# Fitting a nanobody to the charged strands of acylphosphatase

How does a binder grip a surface that water already solvates well? This site on a bacterial acylphosphatase lies mostly on β-strands, where glutamates and arginines mix with polar and aromatic side chains. Covering a charged group costs it some of its water, and the binder must offer something in return.

The target sequence is: MQVRAQIHGRVQGVFFRAWTQETAQRLGLKGWVRNCQDGSVELLAQGSKEVLEEFLQHCRQGPPAAQVSGVETEWVETGVDYVNFSVRY

The starting nanobody is: EVQLLESGGGEVQPGGSLRLSCAASGFTLGSYRMSWYRQAPGKQREWVSVILSNGVTYYAESVKGRFTISRDNAKNTLYLQMSSLRAEDTAVYYCARRSYISDLGKILSWGQGTLVTVKP

This is the structural model for those sequences.
Amino acid sequence: MQVRAQIHGRVQGVFFRAWTQETAQRLGLKGWVRNCQDGSVELLAQGSKEVLEEFLQHCRQGPPAAQVSGVETEWVETGVDYVNFSVRY
Amino acid sequence: EVQLLESGGGEVQPGGSLRLSCAASGFTLGSYRMSWYRQAPGKQREWVSVILSNGVTYYAESVKGRFTISRDNAKNTLYLQMSSLRAEDTAVYYCARRSYISDLGKILSWGQGTLVTVKP
């Protein structure tokens, strides 16, 4: 399974990407995270549906300095297999 | 060539309702992620809602249950139905055409905005 998500709010400049990578690695998830032009953070994560749902719940809260105002998701069952969880610029 | 023209803004009492429209030209609206953003005086522009090309919708927590995004593909028009309006909803509302095949946060086009004022 994989999920593509866009996280809105005060989420850039608050260590969200680094926090996301660390959280994903702790959960054994693969994929990537990046900042977007509109001030949001976008990620793609691969893993079991149950672990991905847990991960997304963590993302709704984010690191202490973040203020998440909303999350868009899109579930996908196909794609390239990732071997790590990276920060993209 | 590509244009997004918002309308429907105005003054309203707290608890009132407004329907915003965004007429699109130069592209097929239903082929894109279409979003509403808003900017209150002195604040950063914030995301309000999105409708995906497949019709799935998402909302900012502050507007869930009060705002409904929709579209009419035959009229090439995006809508935002706003109800139970509050003073904090006062802002210029912008229609945005978002990418459907690249970065989700890439804004391909902005409208010029329509002002919504909720009087205390």
């Amino acid at each position: 399974m994989q999920v593509r998500a866009q996280i809105h709010g005060r989420v850039q400049g608050v260590f969200f990407r680094a926090w996301t990578q660390e959280t994903a690695q702790r959960l054994g998830l693969k994929g990537w995270v990046r900042n977007c032009q509109d001030g949001s953070v976008e990620l793609l994560a691969q893993g079991s549906k149950e672990v991905l749902e847990e991960f997304l719940q963590h993302c709704r809260q984010g690191p202490p300095a973040a203020q998440v105002s909303g999350v868009e998701t899109e579930w996908v069952e196909t794609g390239v297999d990732y071997v790590n969880f990276s920060v993209r610029y | 060539e590509v244009q997004l023209l918002e309308s429907g803004g105005g003054e309203v009492q707290p608890g009132g309702s407004l329907r915003l429209s965004c007429a699109a030209s130069g592209f097929t609206l239903g082929s894109y992620r279409m979003s509403w953003y808003r900017q209150a005086p002195g604040k950063q522009r914030e995301w309000v809602s999105v409708i995906l090309s497949n019709g799935v919708t998402y909302y900012a927590e502050s507007v869930k249950g009060r705002f409904t995004i929709s579209r009419d593909n035959a009229k090439n028009t995006l809508y935002l139905q706003m109800s139970s309006l509050r003073a904090e909803d006062t802002a210029v509302y912008y229609c945005a055409r978002r990418s459907y095949i690249s970065d989700l946060g890439k804004i391909l086009s902005w409208g010029q905005g329509t002002l919504v004022t909720v009087k205390p």

Nothing here is measured experimentally; both the structures and the effects on binding are computational predictions. Numbering runs sequentially along each chain, not by an antibody scheme. Each variant is made from the template, meaning the best design so far.

## V50→L

The binder's V50, in CDR2, rests against target E72. Would V50→L disrupt binding? Yes, predicted binding is severely disrupted. The variant has no reliably modelled position on the target, so new contacts cannot be read. Leucine adds just one carbon, which suggests there is little spare room here.

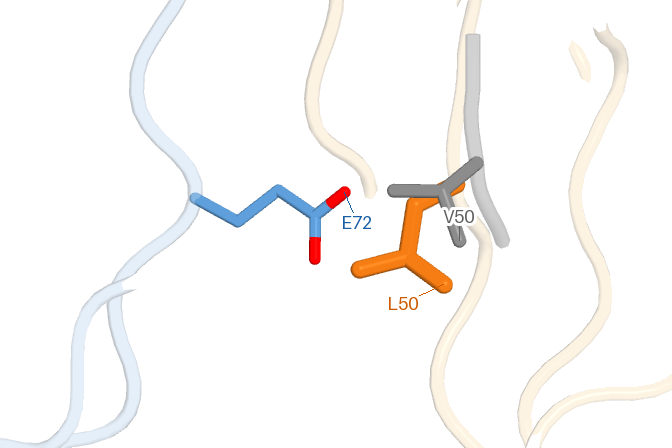
V50→L beside target E72, with the old side chain gray, the new one orange and target residues blue. Here and below, any dashes link polar atoms that lie close in one sampled model; the text follows the consensus of the predictions, so the two can differ.

## Y58→V, D103→R and I107→T

In CDR2, Y58 lies against target E72 and T73 and hydrogen-bonds to T73. In CDR3, D103 forms a salt bridge with target R34, while I107 contacts target Q37 and D38. Is binding impaired by Y58→V, D103→R and I107→T? Yes, heavily, according to the prediction. No convincing complex emerges. Reversing a charge beside R34 could cause repulsion, but the other mutations may share the blame.

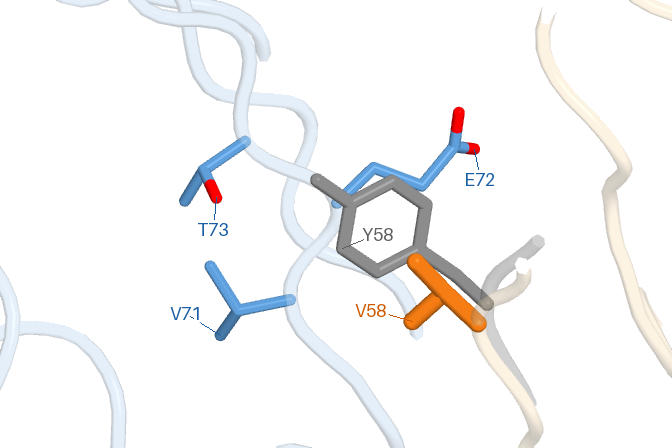
Y58→V with target V71, E72 and T73.

## R98→G

CDR3 residue R98 hydrogen-bonds to target Q6 and pairs with target E72. Does R98→G represent an improvement? No, it is a large predicted regression, and the binder's placement becomes uncertain. Glycine removes the whole side chain and loosens the backbone, so the loop probably loses an anchor.

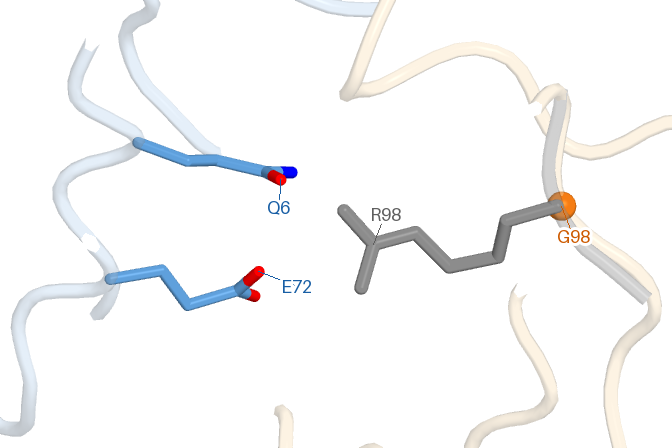
R98→G with target Q6 and E72.

## R33→K, R98→N and S102→R

R33 in CDR1 forms salt bridges with target E72 and E74. Binder R98 holds target Q6 and E72, and the backbone of binder S102 bonds to target R4. How do R33→K, R98→N and S102→R change binding? They are predicted to erode it.

K33 reaches Q6 and E72 but not E74, N98 finds no lasting partner, and R102 keeps the backbone bond. The binder's framework residue W47 also loses its hydrogen bond to E72. Less positive charge around the glutamates is a plausible cause.

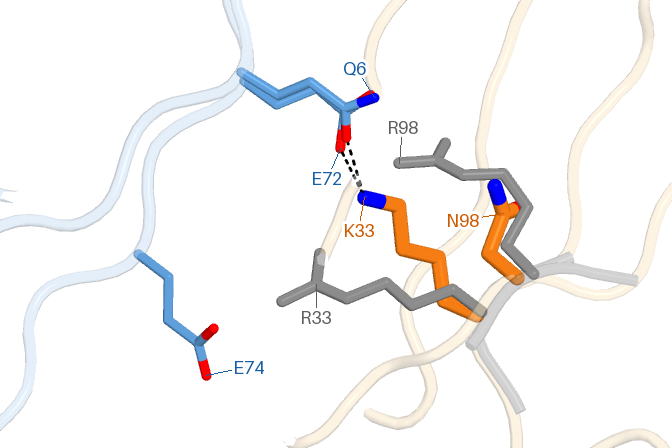
R33→K and R98→N with target Q6, E72 and E74.

## G30→S and Y58→N

G30 in CDR1 has no steady partner, whereas binder Y58 touches target E72 and T73. If you were deciding whether to order G30→S with Y58→N, should you expect better or worse binding? Better: predicted binding improves, and this variant becomes the template.

S30 makes no lasting contact. N58 still touches E72 and bonds to the T73 backbone. Binder L52 now meets target E74, while binder Y37 and I107 lose contacts around target D38. A smaller polar residue at 58 may let CDR2 settle differently, though neither mutation is tested alone.

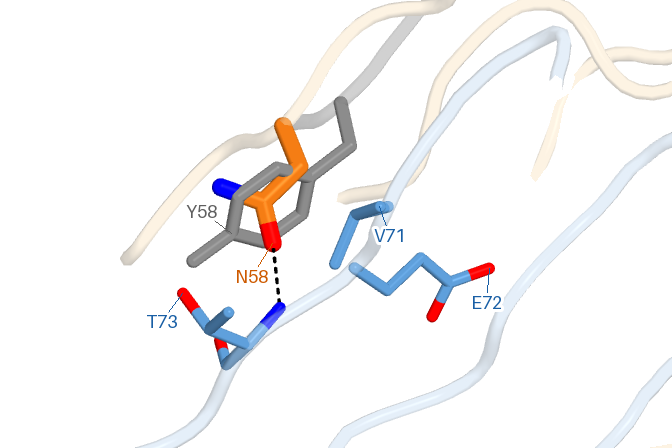
Y58→N with target V71, E72 and T73.

## R98→G, S102→P and G105→L

Within CDR3, R98 holds target Q6 and E72, S102 grazes target R4 and R34, and G105 skims target Q6 and the region around D38. Would R98→G, S102→P and G105→L disrupt binding? Yes, the predicted loss is large, with no dependable bound arrangement. Because R98→G is so damaging alone, the result says little about the other mutations.

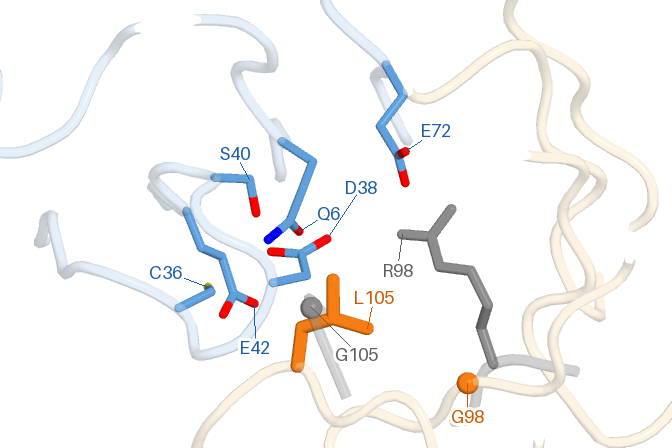
G105→L and R98→G with target Q6, D38, E42 and E72.

## N58→Q, R98→K and L104→R

Binder N58 contacts target E72 and T73, binder R98 engages target Q6 and E72, and L104 in CDR3 nestles among target R4, Q6 and E42. Is binding impaired by N58→Q, R98→K and L104→R? Yes, it is predicted to weaken.

Q58 adds contact with T73 and K98 keeps the arginine's partners, although binder W47 loses its bond to E72. R104 bonds to the backbone of target Y89 but lies against target R34. That meeting of positive charges may contribute to the loss.

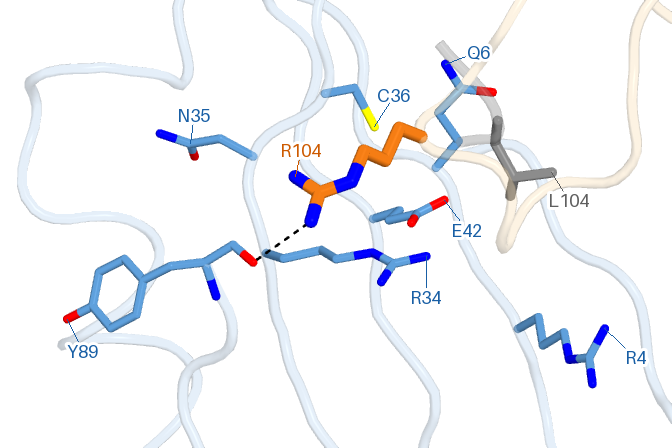
L104→R with target R4, Q6, R34, E42 and Y89.

## V56→N, L104→Y and G105→L

V56 in CDR2 makes no persistent contact. Binder L104 sits against target R4, Q6 and E42, and binder G105 only brushes the surface near target D38. Do V56→N, L104→Y and G105→L represent an improvement? Yes, predicted binding improves, and all three enter the template.

N56 remains without a partner, but CDR3 rearranges its contacts. Y104 lies against target W32, R34 and R88, and the L105 backbone bonds to E42. Binder Y100 and D103 both gain contact with R4. An aromatic ring suits the flat faces of tryptophan and arginine, making Y104 a likely contributor, although this variant does not isolate it.

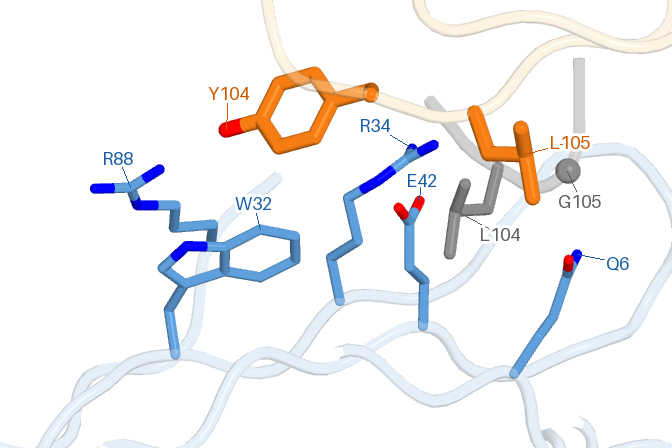
L104→Y and G105→L with target Q6, W32, R34, E42 and R88, the old binder laid onto the new pose.

## Y100→F and Y104→P

Binder Y100 leans on target R4 and hydrogen-bonds to target E74, while binder Y104 covers target W32, R34 and R88. What do Y100→F and Y104→P do to binding? They erode it sharply in the prediction.

F100 has no stable contact, P104 only grazes R34, and binder D103 lets go of R4. Losing the hydroxyl at 100 and the aromatic ring at 104 could each matter, and proline may also distort the loop.

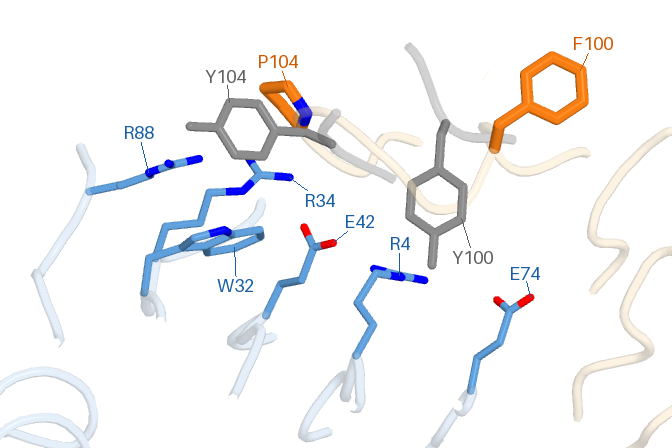
Y104→P and Y100→F with target R4, W32, R34, E74 and R88.

## Y104→D

The ring of binder Y104 meets target W32, R34 and R88. Suppose you might order Y104→D: does it bind better or worse than the template? Much worse, by the prediction.

D104 scarcely reaches R34, and binder Y100 loses target R4 and E74. An acid looks attractive beside arginines, but this single mutation suggests that a broad ring serves the patch better than a short, charged side chain.

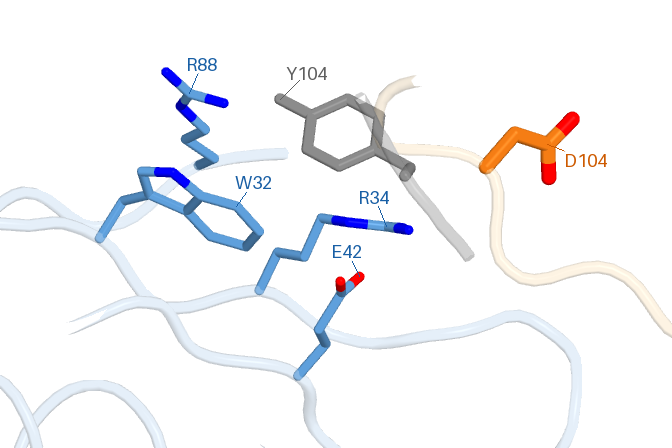
Y104→D with target W32, R34, E42 and R88.

## R33→L and Y100→V

Binder R33 pairs with target E72 and E74, and binder Y100 spans target R4 and E74. Would R33→L and Y100→V disrupt binding? Yes, computed binding falls steeply, and no trustworthy pose remains. Neither new side chain can donate a hydrogen bond, so the glutamates probably lose polar partners.

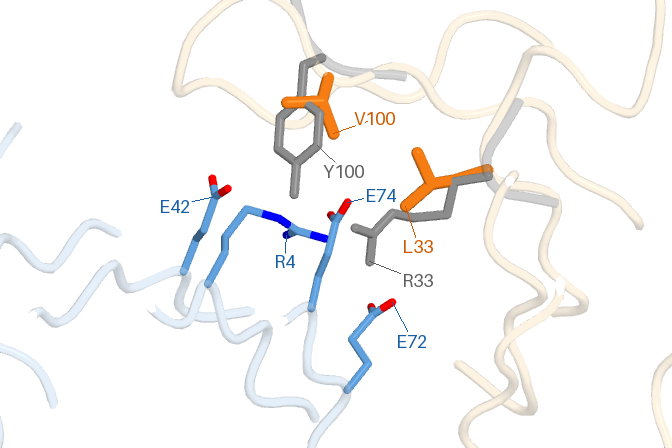
Y100→V and R33→L with target R4, E42, E72 and E74.

## N58→Y, Y104→L and L105→G

Binder N58 touches target E72 and T73, binder Y104 occupies the patch around target W32, and the backbone of binder L105 bonds to target E42. Is binding impaired by restoring the starting residues with N58→Y, Y104→L and L105→G? Yes, the predicted impairment is large.

The binder shifts. Y58 regains its fuller contact with T73, L104 returns to target R4 and E42, and G105 bonds to the backbone of target D38. Binder S30 and N56 remain, so they appear insufficient to sustain the earlier gains.

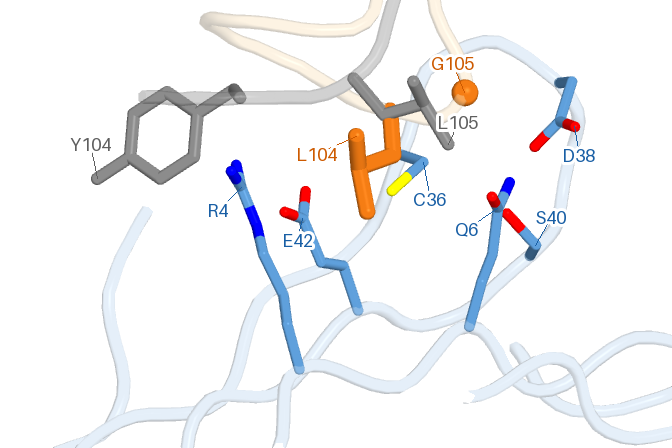
Y104→L and L105→G with target R4, Q6, D38 and E42, the old binder laid onto the new pose.

## N58→Q and L105→E

Binder N58 touches target E72 and the T73 backbone, while binder L105 holds target E42 through its own backbone. Is the variant with N58→Q and L105→E an improvement? No, predicted binding is about the same, and the template stays.

Q58 keeps the same contacts. E105 retains the E42 bond and adds a backbone bond to target R34, but sits near the like charge of target D38. Binder R98 loses its bond to target Q6. Gains and losses may cancel, or position 105 may be tolerant because it works through its backbone.

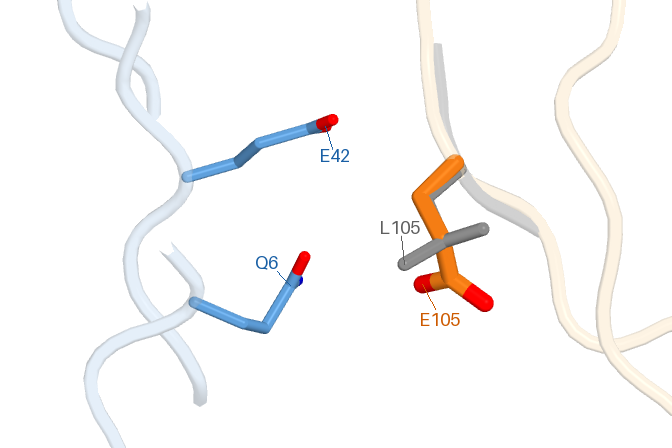
L105→E with target Q6 and E42.

## N58→S and R98→M

Binder N58 and R98 both contact target E72, and they hydrogen-bond to target T73 and Q6 respectively. How, do N58→S and R98→M change binding? They greatly weaken it in the model.

S58 touches E72 without the T73 bond, and M98 lies against target D38. The binder moves, and its R33 and L52 lose target E74. Methionine is long but uncharged, which supports a need for charge at 98, though the shorter serine may also hurt.

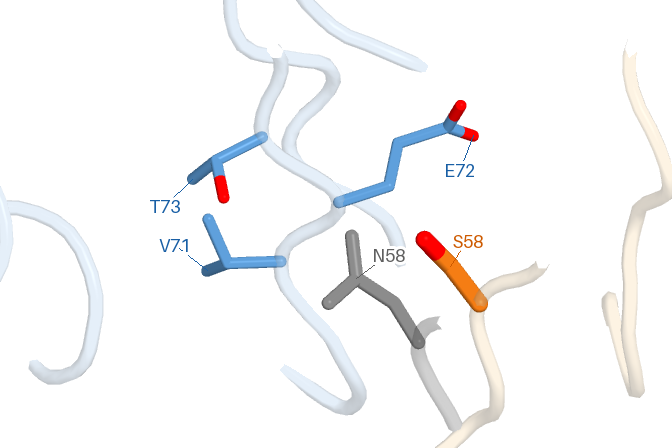
N58→S with target V71, E72 and T73.

## D103→Q and I107→Y

Binder D103 now forms salt bridges with target R4 and R88, while binder I107 lightly brushes target D38. Before ordering D103→Q with I107→Y, would you expect better or worse binding? Far worse is the prediction, with no well-defined complex. Neutralizing an acid between arginines is a plausible cause, but so is crowding by the new tyrosine.

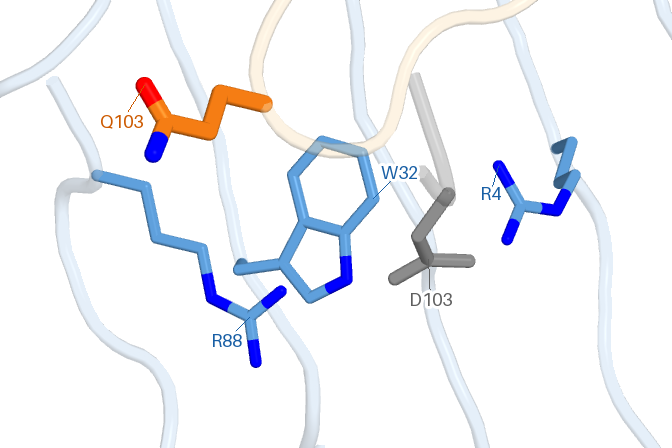
D103→Q with target R4, W32 and R88, the variant laid onto the earlier design's pose.

## Y100→W

Binder Y100 rests on target R4 and bonds to target E74. Would Y100→W disrupt binding? Yes, the expected drop is large.

W100 keeps those partners and also touches target E42. However, binder D103 loses its backbone bond to R4, and binder Y104 leaves target W32. The larger ring seems to fit at the expense of the rest of CDR3.

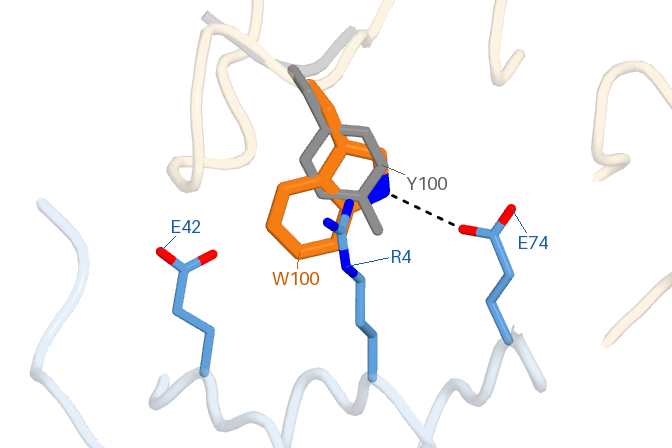
Y100→W with target R4, E42 and E74.

## D103→E

Binder D103 pairs with target R4 and R88, and its backbone also bonds to R4. Is binding impaired by D103→E? Not at all; it is predicted to improve, and the mutation is kept.

E103 retains the backbone bond and the R88 salt bridge but not the salt bridge to R4, and binder K106 comes near the like charge of target R34. These contacts do not explain the gain, although the longer side chain might reach R88 with less strain.

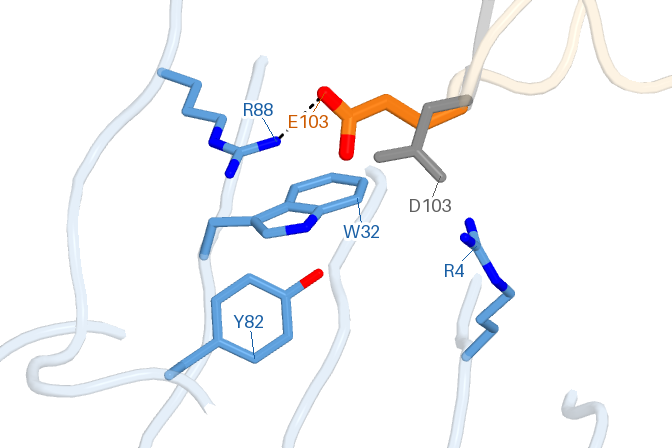
D103→E with target R4, W32, Y82 and R88.

## What this target asks of a binder

The best design carries G30→S, V56→N, Y58→N, D103→E, L104→Y and G105→L. It is predicted to bind far better than the starting nanobody, through a confidently modelled interface.

Its sequence is: EVQLLESGGGEVQPGGSLRLSCAASGFTLSSYRMSWYRQAPGKQREWVSVILSNGNTNYAESVKGRFTISRDNAKNTLYLQMSSLRAEDTAVYYCARRSYISEYLKILSWGQGTLVTVKP

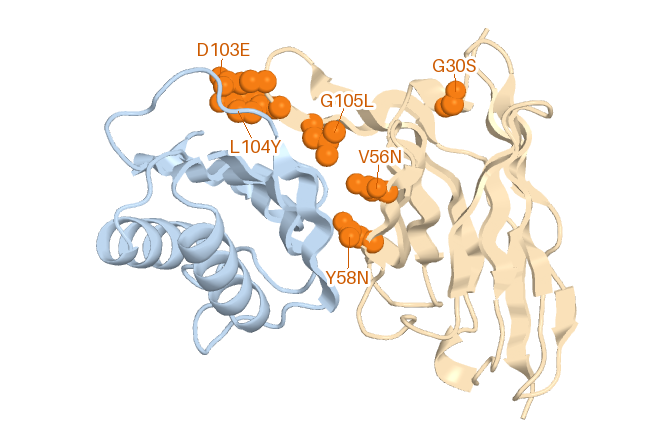
The final complex, with the target pale blue, the binder pale orange and side chains that differ from the start as orange spheres.

Against the target's acidic E72 and E74, the predictions favor arginines at binder positions 33 and 98. Binder W47, V50 and L52 pack around these glutamates, and an amide at 58 bonds to the backbone of target T73. Binder E61 adds a backbone link to target S69.

Against the target's arginines and W32, the predictions favor a CDR3 with tyrosine at 100, an acid at 103, preferably glutamate, and tyrosine at 104. Position 105 appears more permissive, since leucine and glutamate both keep its backbone bond to target E42.

The clearest changes to avoid, each tested alone, are leucine at 50, glycine at 98, tryptophan at 100 and aspartate at 104. Combined mutations also argue, less firmly, against removing the charge at 33 or 103 and against arginine or proline at 104. Even where the chemistry suits this target, the predictions favor a side chain whose size lets its neighbours keep their own contacts.